The site on this bacterial restriction endonuclease type IV Mrr domain-containing protein poses a mixed chemical problem. Hydrophobic side chains lie among arginines and lysines, so a binder, here a nanobody, must cover nonpolar surface while leaving the charges solvated or paired. All structures and binding outcomes described here come from a model, and none has been measured.

Target sequence: MRSSQEIKLHDTIIATLKNLYTNRGAVSVATINDKIPPAFDGVGVDLIIKSQFKMIFKVETESTVTEGSAIHWKQISEKAGLFYLLVPEPLKTEASAIIKQLAIPKIIVSTYRIVDNKLRFGNLP

Starting nanobody, the first reference: DVQLVESGGGLVQPGGSLRLSCAASGFTVGDAFMSWFRQAPGKEREFIGAIPAGVDYPYYAVSEKGRFTISRDNSKNTLYLQMNSLRPEDTAVYYCAAHPVIEIDADTGGEFYWGQGTLVTVSS

Co-folded model of the target and the binder:
């Protein structure tokens, strides 16, 4: 269960990604925090980004990089095209190990960290 | 000094095959989001597919019906597009693109690079 700090971080990352891809000219960016959140086969996702191609994001925080969450990762990965799992940089190895253990197909691990009060991302499209 | 150089285009008969290459310099293709696009005369640039950084599997646009295969050879720092069962509608300039970003600033979004393209003509 996310702490209040993790909830704020989660929402901040989503807003930052929305701004990033909107500035790159995305046709639409739907987020879990919209008035009408995106649906993906009954599984919650954090962002759906449409540009020349469609990208799906799930944003994890410190407490949610778990095998329990990975059930949802697998459900998303089985039906999504480009699916990015965004995790805290220090937990990249843990996330990758869970993905390998559960044989989750077609999932791309990206990272975030905070440097000088700014978000930095690794392995974004 | 990032550079992408496409090659392998040319004239081919319908039903034929071509293999396009994209030689990269200034970065490692395995560390970048590598993609193929095409642009037919009078049309907008169309996404074909990509191999994301850090993985060995390609992603294809829904419009691709299994005739094209994207692969990457890290030892040659090269991205490939194998095109089979070619049709006149595949006539286009084919572009390689890269987003060689290990880490990006949320404000700038990193850099996206294009090759100059290679022409594929499918004609009887």

Numbering runs sequentially along each chain and follows no antibody scheme.

## Variant 1: positions 104 and 109

With I to Y at position 104 and G to Y at position 109, both in CDR3, predicted binding is essentially unchanged. Position 104 loses its backbone hydrogen bond with target F121 and its packing on L124, while the ring at 109 settles against target L20 and R24. Loss and gain may cancel.

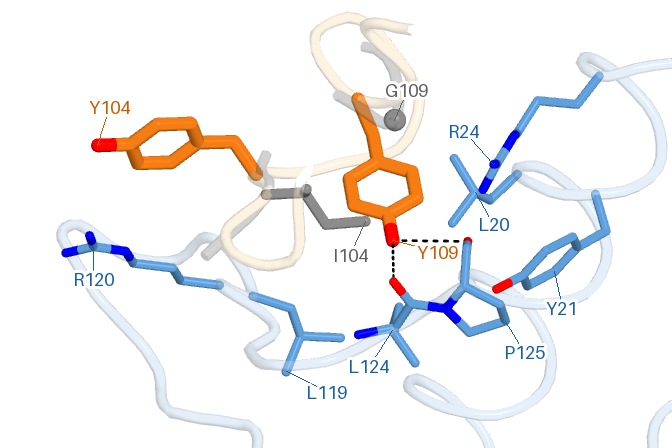
I to Y at 104 and G to Y at 109 near target L20, R24 and L124, with old side chains gray, new ones orange and target residues blue. Each close-up shows one of several predicted models, with close polar atoms joined by dashes; the discussion ignores those that don't recur across predictions.

## Variant 2: positions 33 and 106

Changing F to W at position 33 in CDR1 and A to V at position 106 in CDR3 lowers predicted affinity. The phenylalanine lies against target F53, L82 and P125, and the alanine against target L119 and F121. Either larger replacement may crowd its site, but the variant cannot be placed reliably.

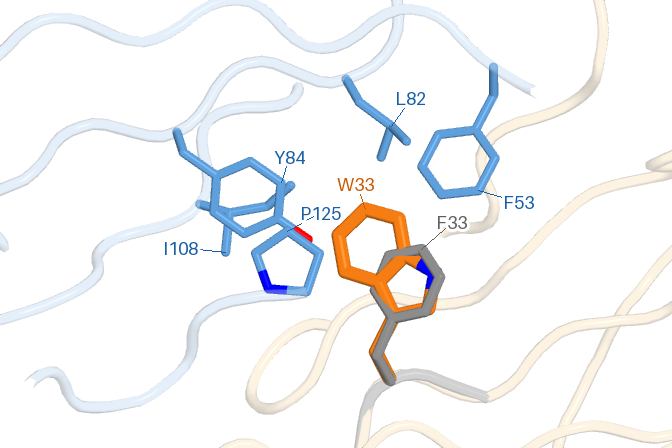
F to W at 33, overlaid on the reference pose beside target F53, L82 and P125.

## Variant 3: position 109

G to Q at position 109 leaves predicted affinity about level. The glycine's backbone hydrogen bond to target R24 gives way to glancing contact with N23 and R24, suggesting that this bond is dispensable.

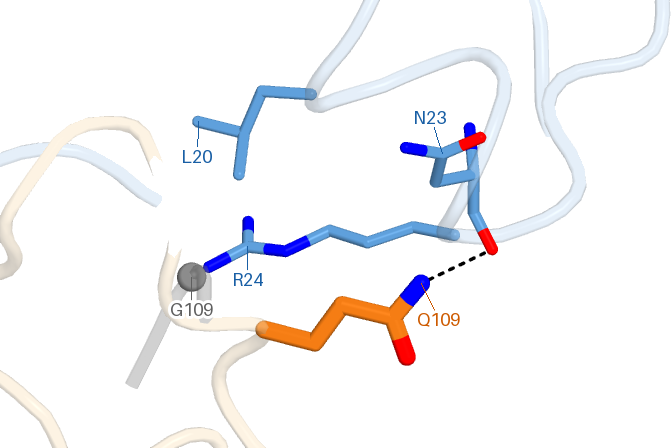
G to Q at 109 near target L20, N23 and R24.

## Variant 4: position 104

With I to S at position 104, predicted affinity rises sharply, and this variant becomes the reference. Serine gives up the backbone bond with target F121 and the packing on L124, so local contacts do not explain the gain. The loops may settle differently: binder I102 gains target Y21 and R24, and binder V55 reaches target I108, although a salt bridge to target R113 and some packing on P125 disappear.

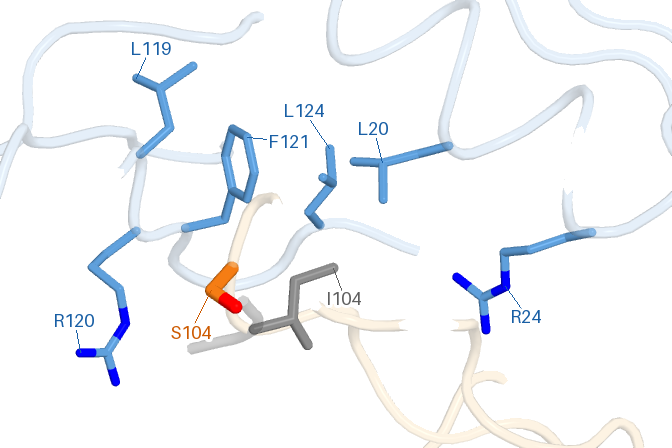
I to S at 104 among target L20, F121 and L124.

## Variant 5: position 102

The modelled interface deteriorates severely with I to T at position 102 in CDR3. The isoleucine rests against target Y21, R24, L124 and P125 and pairs its backbone with that of L124. The variant has no dependable pose, plausibly because the smaller, polar threonine cannot cover this patch.

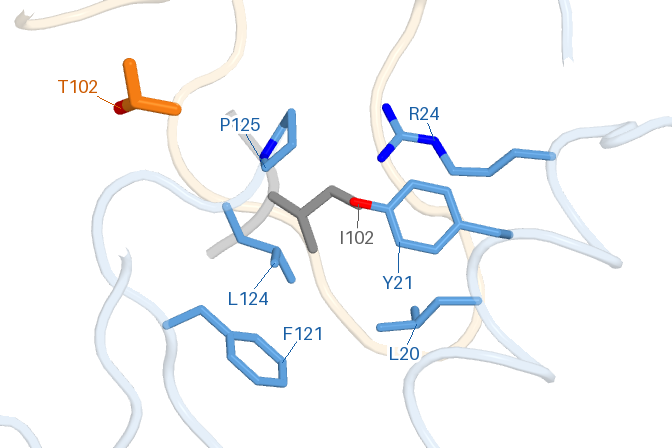
I to T at 102, overlaid on the reference pose near target Y21, R24, L124 and P125.

## Variant 6: position 57

Y to F at position 57 in CDR2 makes little difference to predicted binding. The ring still meets target K106 and adds I108, while binder Y59 loses both. The hydroxyl appears unnecessary, but the reference keeps its tyrosine.

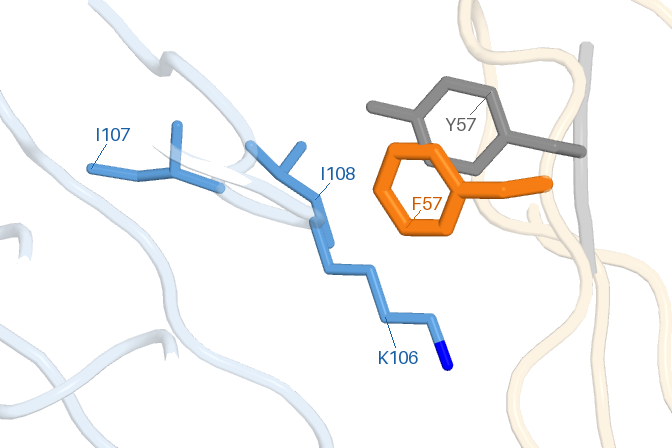
Y to F at 57 beside target K106, I107 and I108.

## Variant 7: positions 52 and 59

Combining P to W at position 52 with Y to W at position 59, both in CDR2, greatly reduces predicted binding. The proline sits on target I108, and the tyrosine touches target L82, K106 and I108. No credible pose remains. Excess bulk is a possible cause, though neither change is isolated.

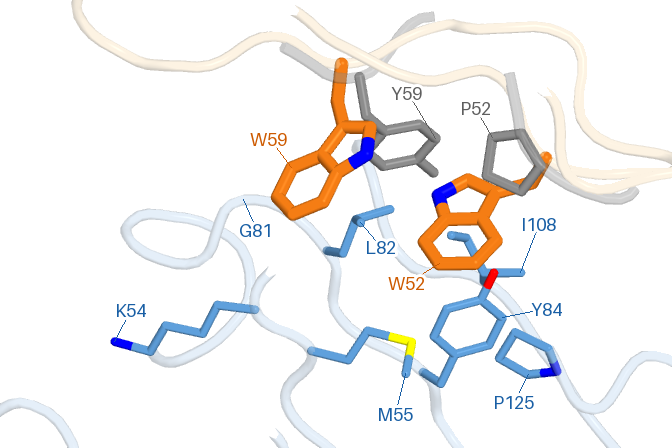
P to W at 52 and Y to W at 59, overlaid on the reference pose near target L82, Y84 and I108.

## Variant 8: position 59

Predicted affinity falls steeply after Y to E at position 59. Besides its packing, the tyrosine hydrogen-bonds to the backbone of target K106, whereas the glutamate variant cannot be placed with confidence. A carboxylate is probably a poor substitute for a ring against target L82 and I108, even with a lysine nearby.

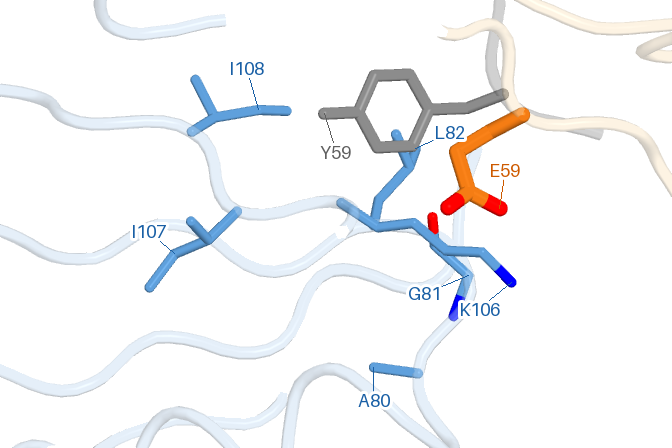
Y to E at 59 near target L82, K106 and I108.

## Variant 9: position 101

V to D at position 101 in CDR3 improves the modelled interface and is carried forward. Valine contacts target N123 and L124, and aspartate keeps only L124. Elsewhere, binder F33 regains target P125, and binder Y57 and P100 form hydrogen bonds to target I107 and R24 respectively, while binder Y59 leaves target K106 and I108. Aspartate gains no salt bridge, so its benefit may be indirect.

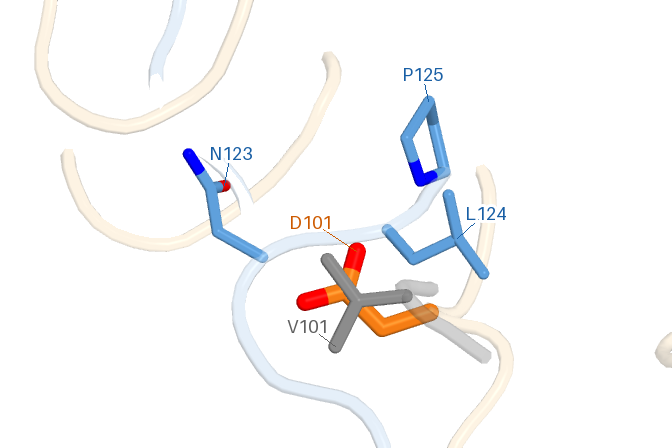
V to D at 101 beside target N123, L124 and P125.

## Variant 10: positions 99 and 104

With H to F at position 99 and S to I at position 104, both in CDR3, predicted affinity is higher, and both enter the reference. Phenylalanine gives up histidine's hydrogen bond to target R24 but lies across R24, L124 and P125. Isoleucine restores the backbone bond with target F121 and leans on that residue, and binder E103 recovers its salt bridge to target R113. Broader nonpolar coverage may explain the gain, but neither change can be credited alone.

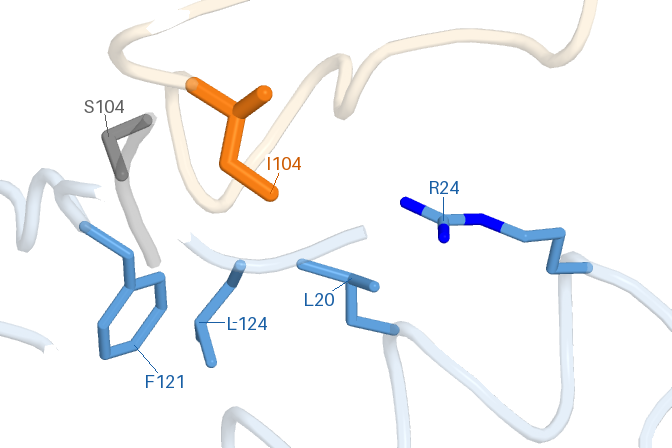
S to I at 104 near target L20, F121 and L124, with the old binder overlaid on the new pose.

## Variant 11: position 109

Predicted binding holds roughly steady with G to K at position 109. A faint contact with target R24 becomes a backbone hydrogen bond, while binder A106 loses target L119 and F121. The reference retains glycine.

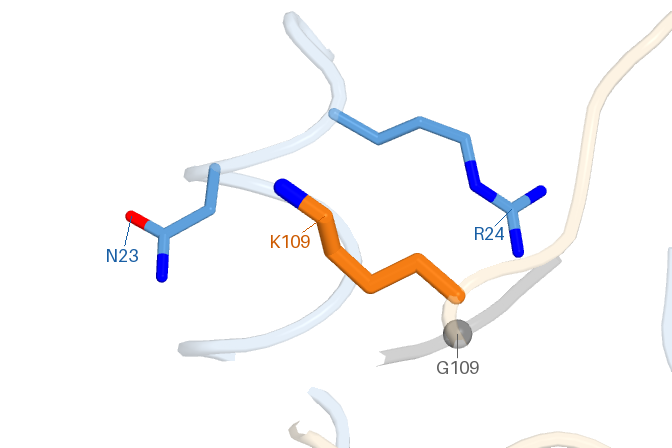
G to K at 109 near target N23 and R24.

## Variant 12: positions 53 and 101

A to G at position 53 in CDR2, together with D to I at position 101, leaves predicted affinity much the same. Glycine makes a backbone hydrogen bond to target N123, which alanine only brushes. Either residue at 101 merely grazes target L124, so the charge there does not appear essential.

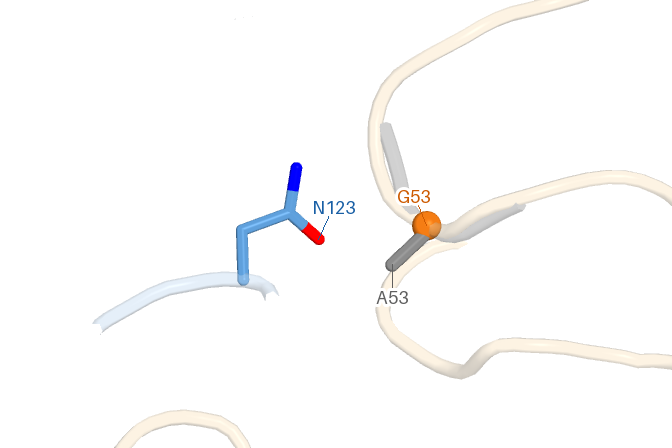
A to G at 53 beside target N123.

## Variant 13: positions 53 and 57

The variant with A to Q at position 53 and Y to T at position 57 is far less likely to bind, by the model. Glutamine adds hydrogen bonds to target Y84 and N123, and threonine still touches target K106, so local contacts do not explain the drop. More distant losses may matter, including binder F37 against target F53 and the backbone bond from binder I102 to target N123.

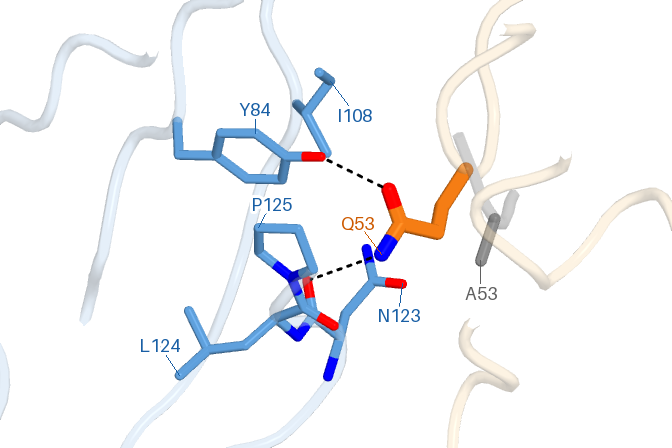
A to Q at 53 among target Y84, I108 and N123.

## Variant 14: positions 99 and 104

F to Y at position 99 with I to V at position 104 gives much lower predicted affinity. Tyrosine hydrogen-bonds to target R24 but leaves L124. Valine keeps the backbone bond with target F121 while its packing moves to L124, and binder F112 loses target P125. The nonpolar fit here may be exacting, though the two effects cannot be separated.

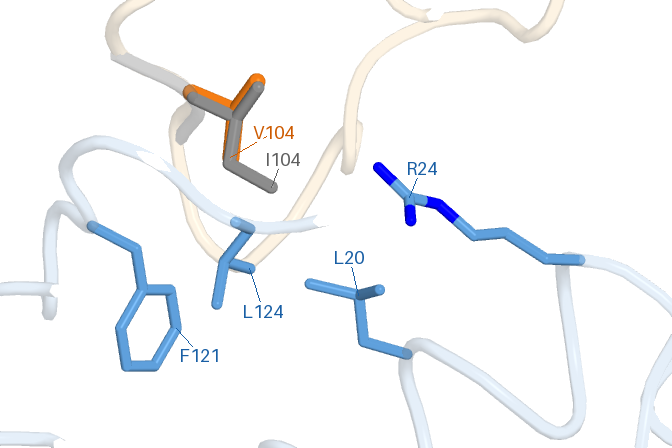
I to V at 104 near target L20, F121 and L124.

## Variant 15: position 53

After A to T at position 53, predicted binding is about the same. Threonine, like alanine, only skims target N123, and a new contact between binder W114 and target Q52 brings no evident benefit.

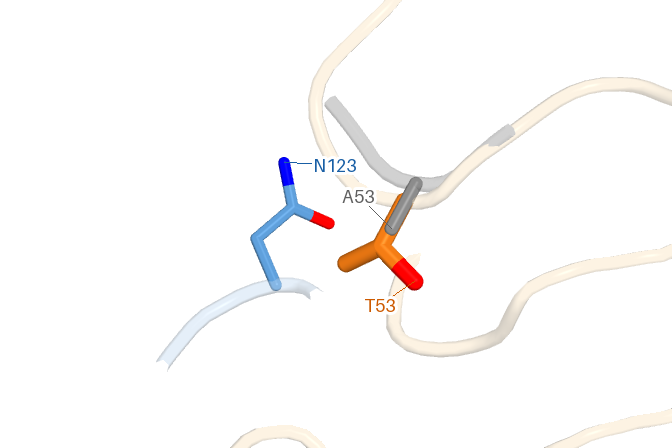
A to T at 53 beside target N123.

## Variant 16: position 107

D to E at position 107 in CDR3 leaves the modelled interface on a par with the reference. Both acids form a salt bridge with target K118, whose flexible side chain probably accommodates the extra length.

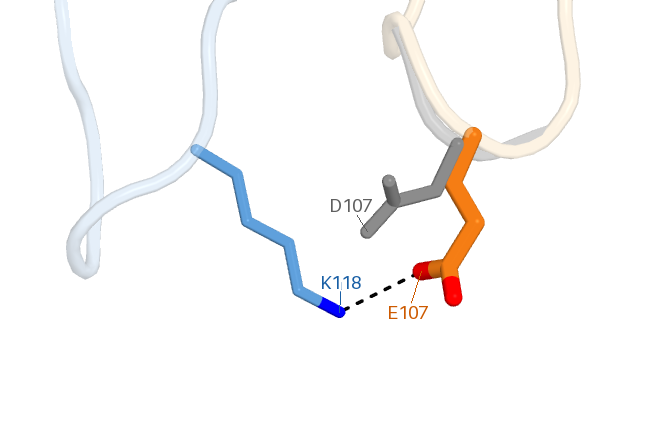
D to E at 107 beside target K118.

## Variant 17: position 105

Predicted affinity falls with D to N at position 105 in CDR3. Aspartate lies loosely by target L119 and R120, whereas asparagine hydrogen-bonds to target R24 in a shifted pose. Binder F99 moves from target R24 and L124 to target Q52 and F53. The negative charge may help keep the loop in register.

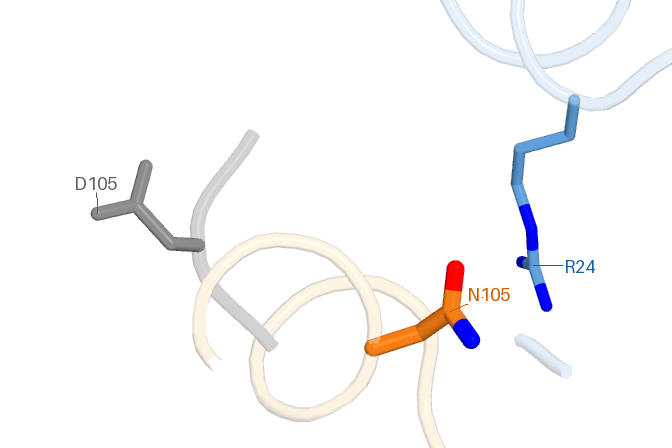
D to N at 105 near target R24, with the old binder overlaid on the new pose.

## What the predictions favor

The best design is variant 10, with far higher predicted affinity than the start and a confidently modelled interface. Its net changes are H to F at position 99 and V to D at position 101.

Final sequence: DVQLVESGGGLVQPGGSLRLSCAASGFTVGDAFMSWFRQAPGKEREFIGAIPAGVDYPYYAVSEKGRFTISRDNSKNTLYLQMNSLRPEDTAVYYCAAFPDIEIDADTGGEFYWGQGTLVTVSS

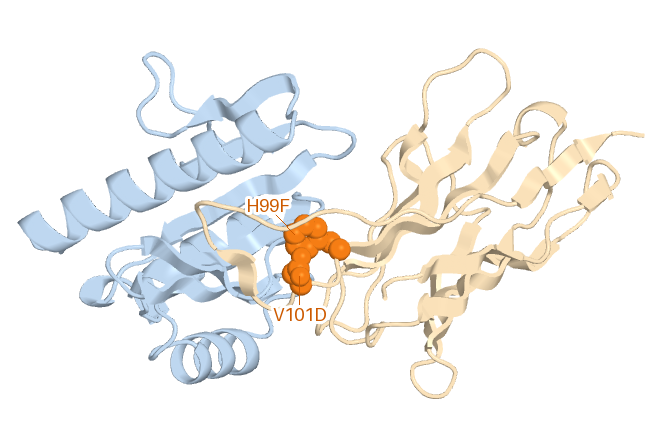
The final complex, with the target pale blue, the binder pale orange and side chains that differ from the start as orange spheres.

The predictions favor broad aromatic coverage. Binder F33, F37, F47 and F112 gather around target F53, binder Y59 covers target G81 and L82, and binder F99 spans target R24, L124 and P125. Binder P52 rests on target I108, and either Y or F at 57 suits target K106.

In CDR3, they favor backbone pairing of binder I102, I104 and A106 with target N123, F121 and L119. Position 102 appears to need a substantial hydrophobic side chain, while the choice at 104 may depend on its neighbors. Acids complement this basic stretch: binder E103 pairs with target R113 and R120, D or E at 107 pairs with target K118, and D is preferred to N at 105. Binder position 109 tolerates varied side chains, and 53 accepts small ones.

The single changes to avoid, by the model, are threonine at 102, glutamate at 59 and asparagine at 105. Paired changes also warn against added bulk at 33 and 106 or at 52 and 59, and against binder Q53 with T57 or Y99 with V104, where predicted binding falls despite new hydrogen bonds.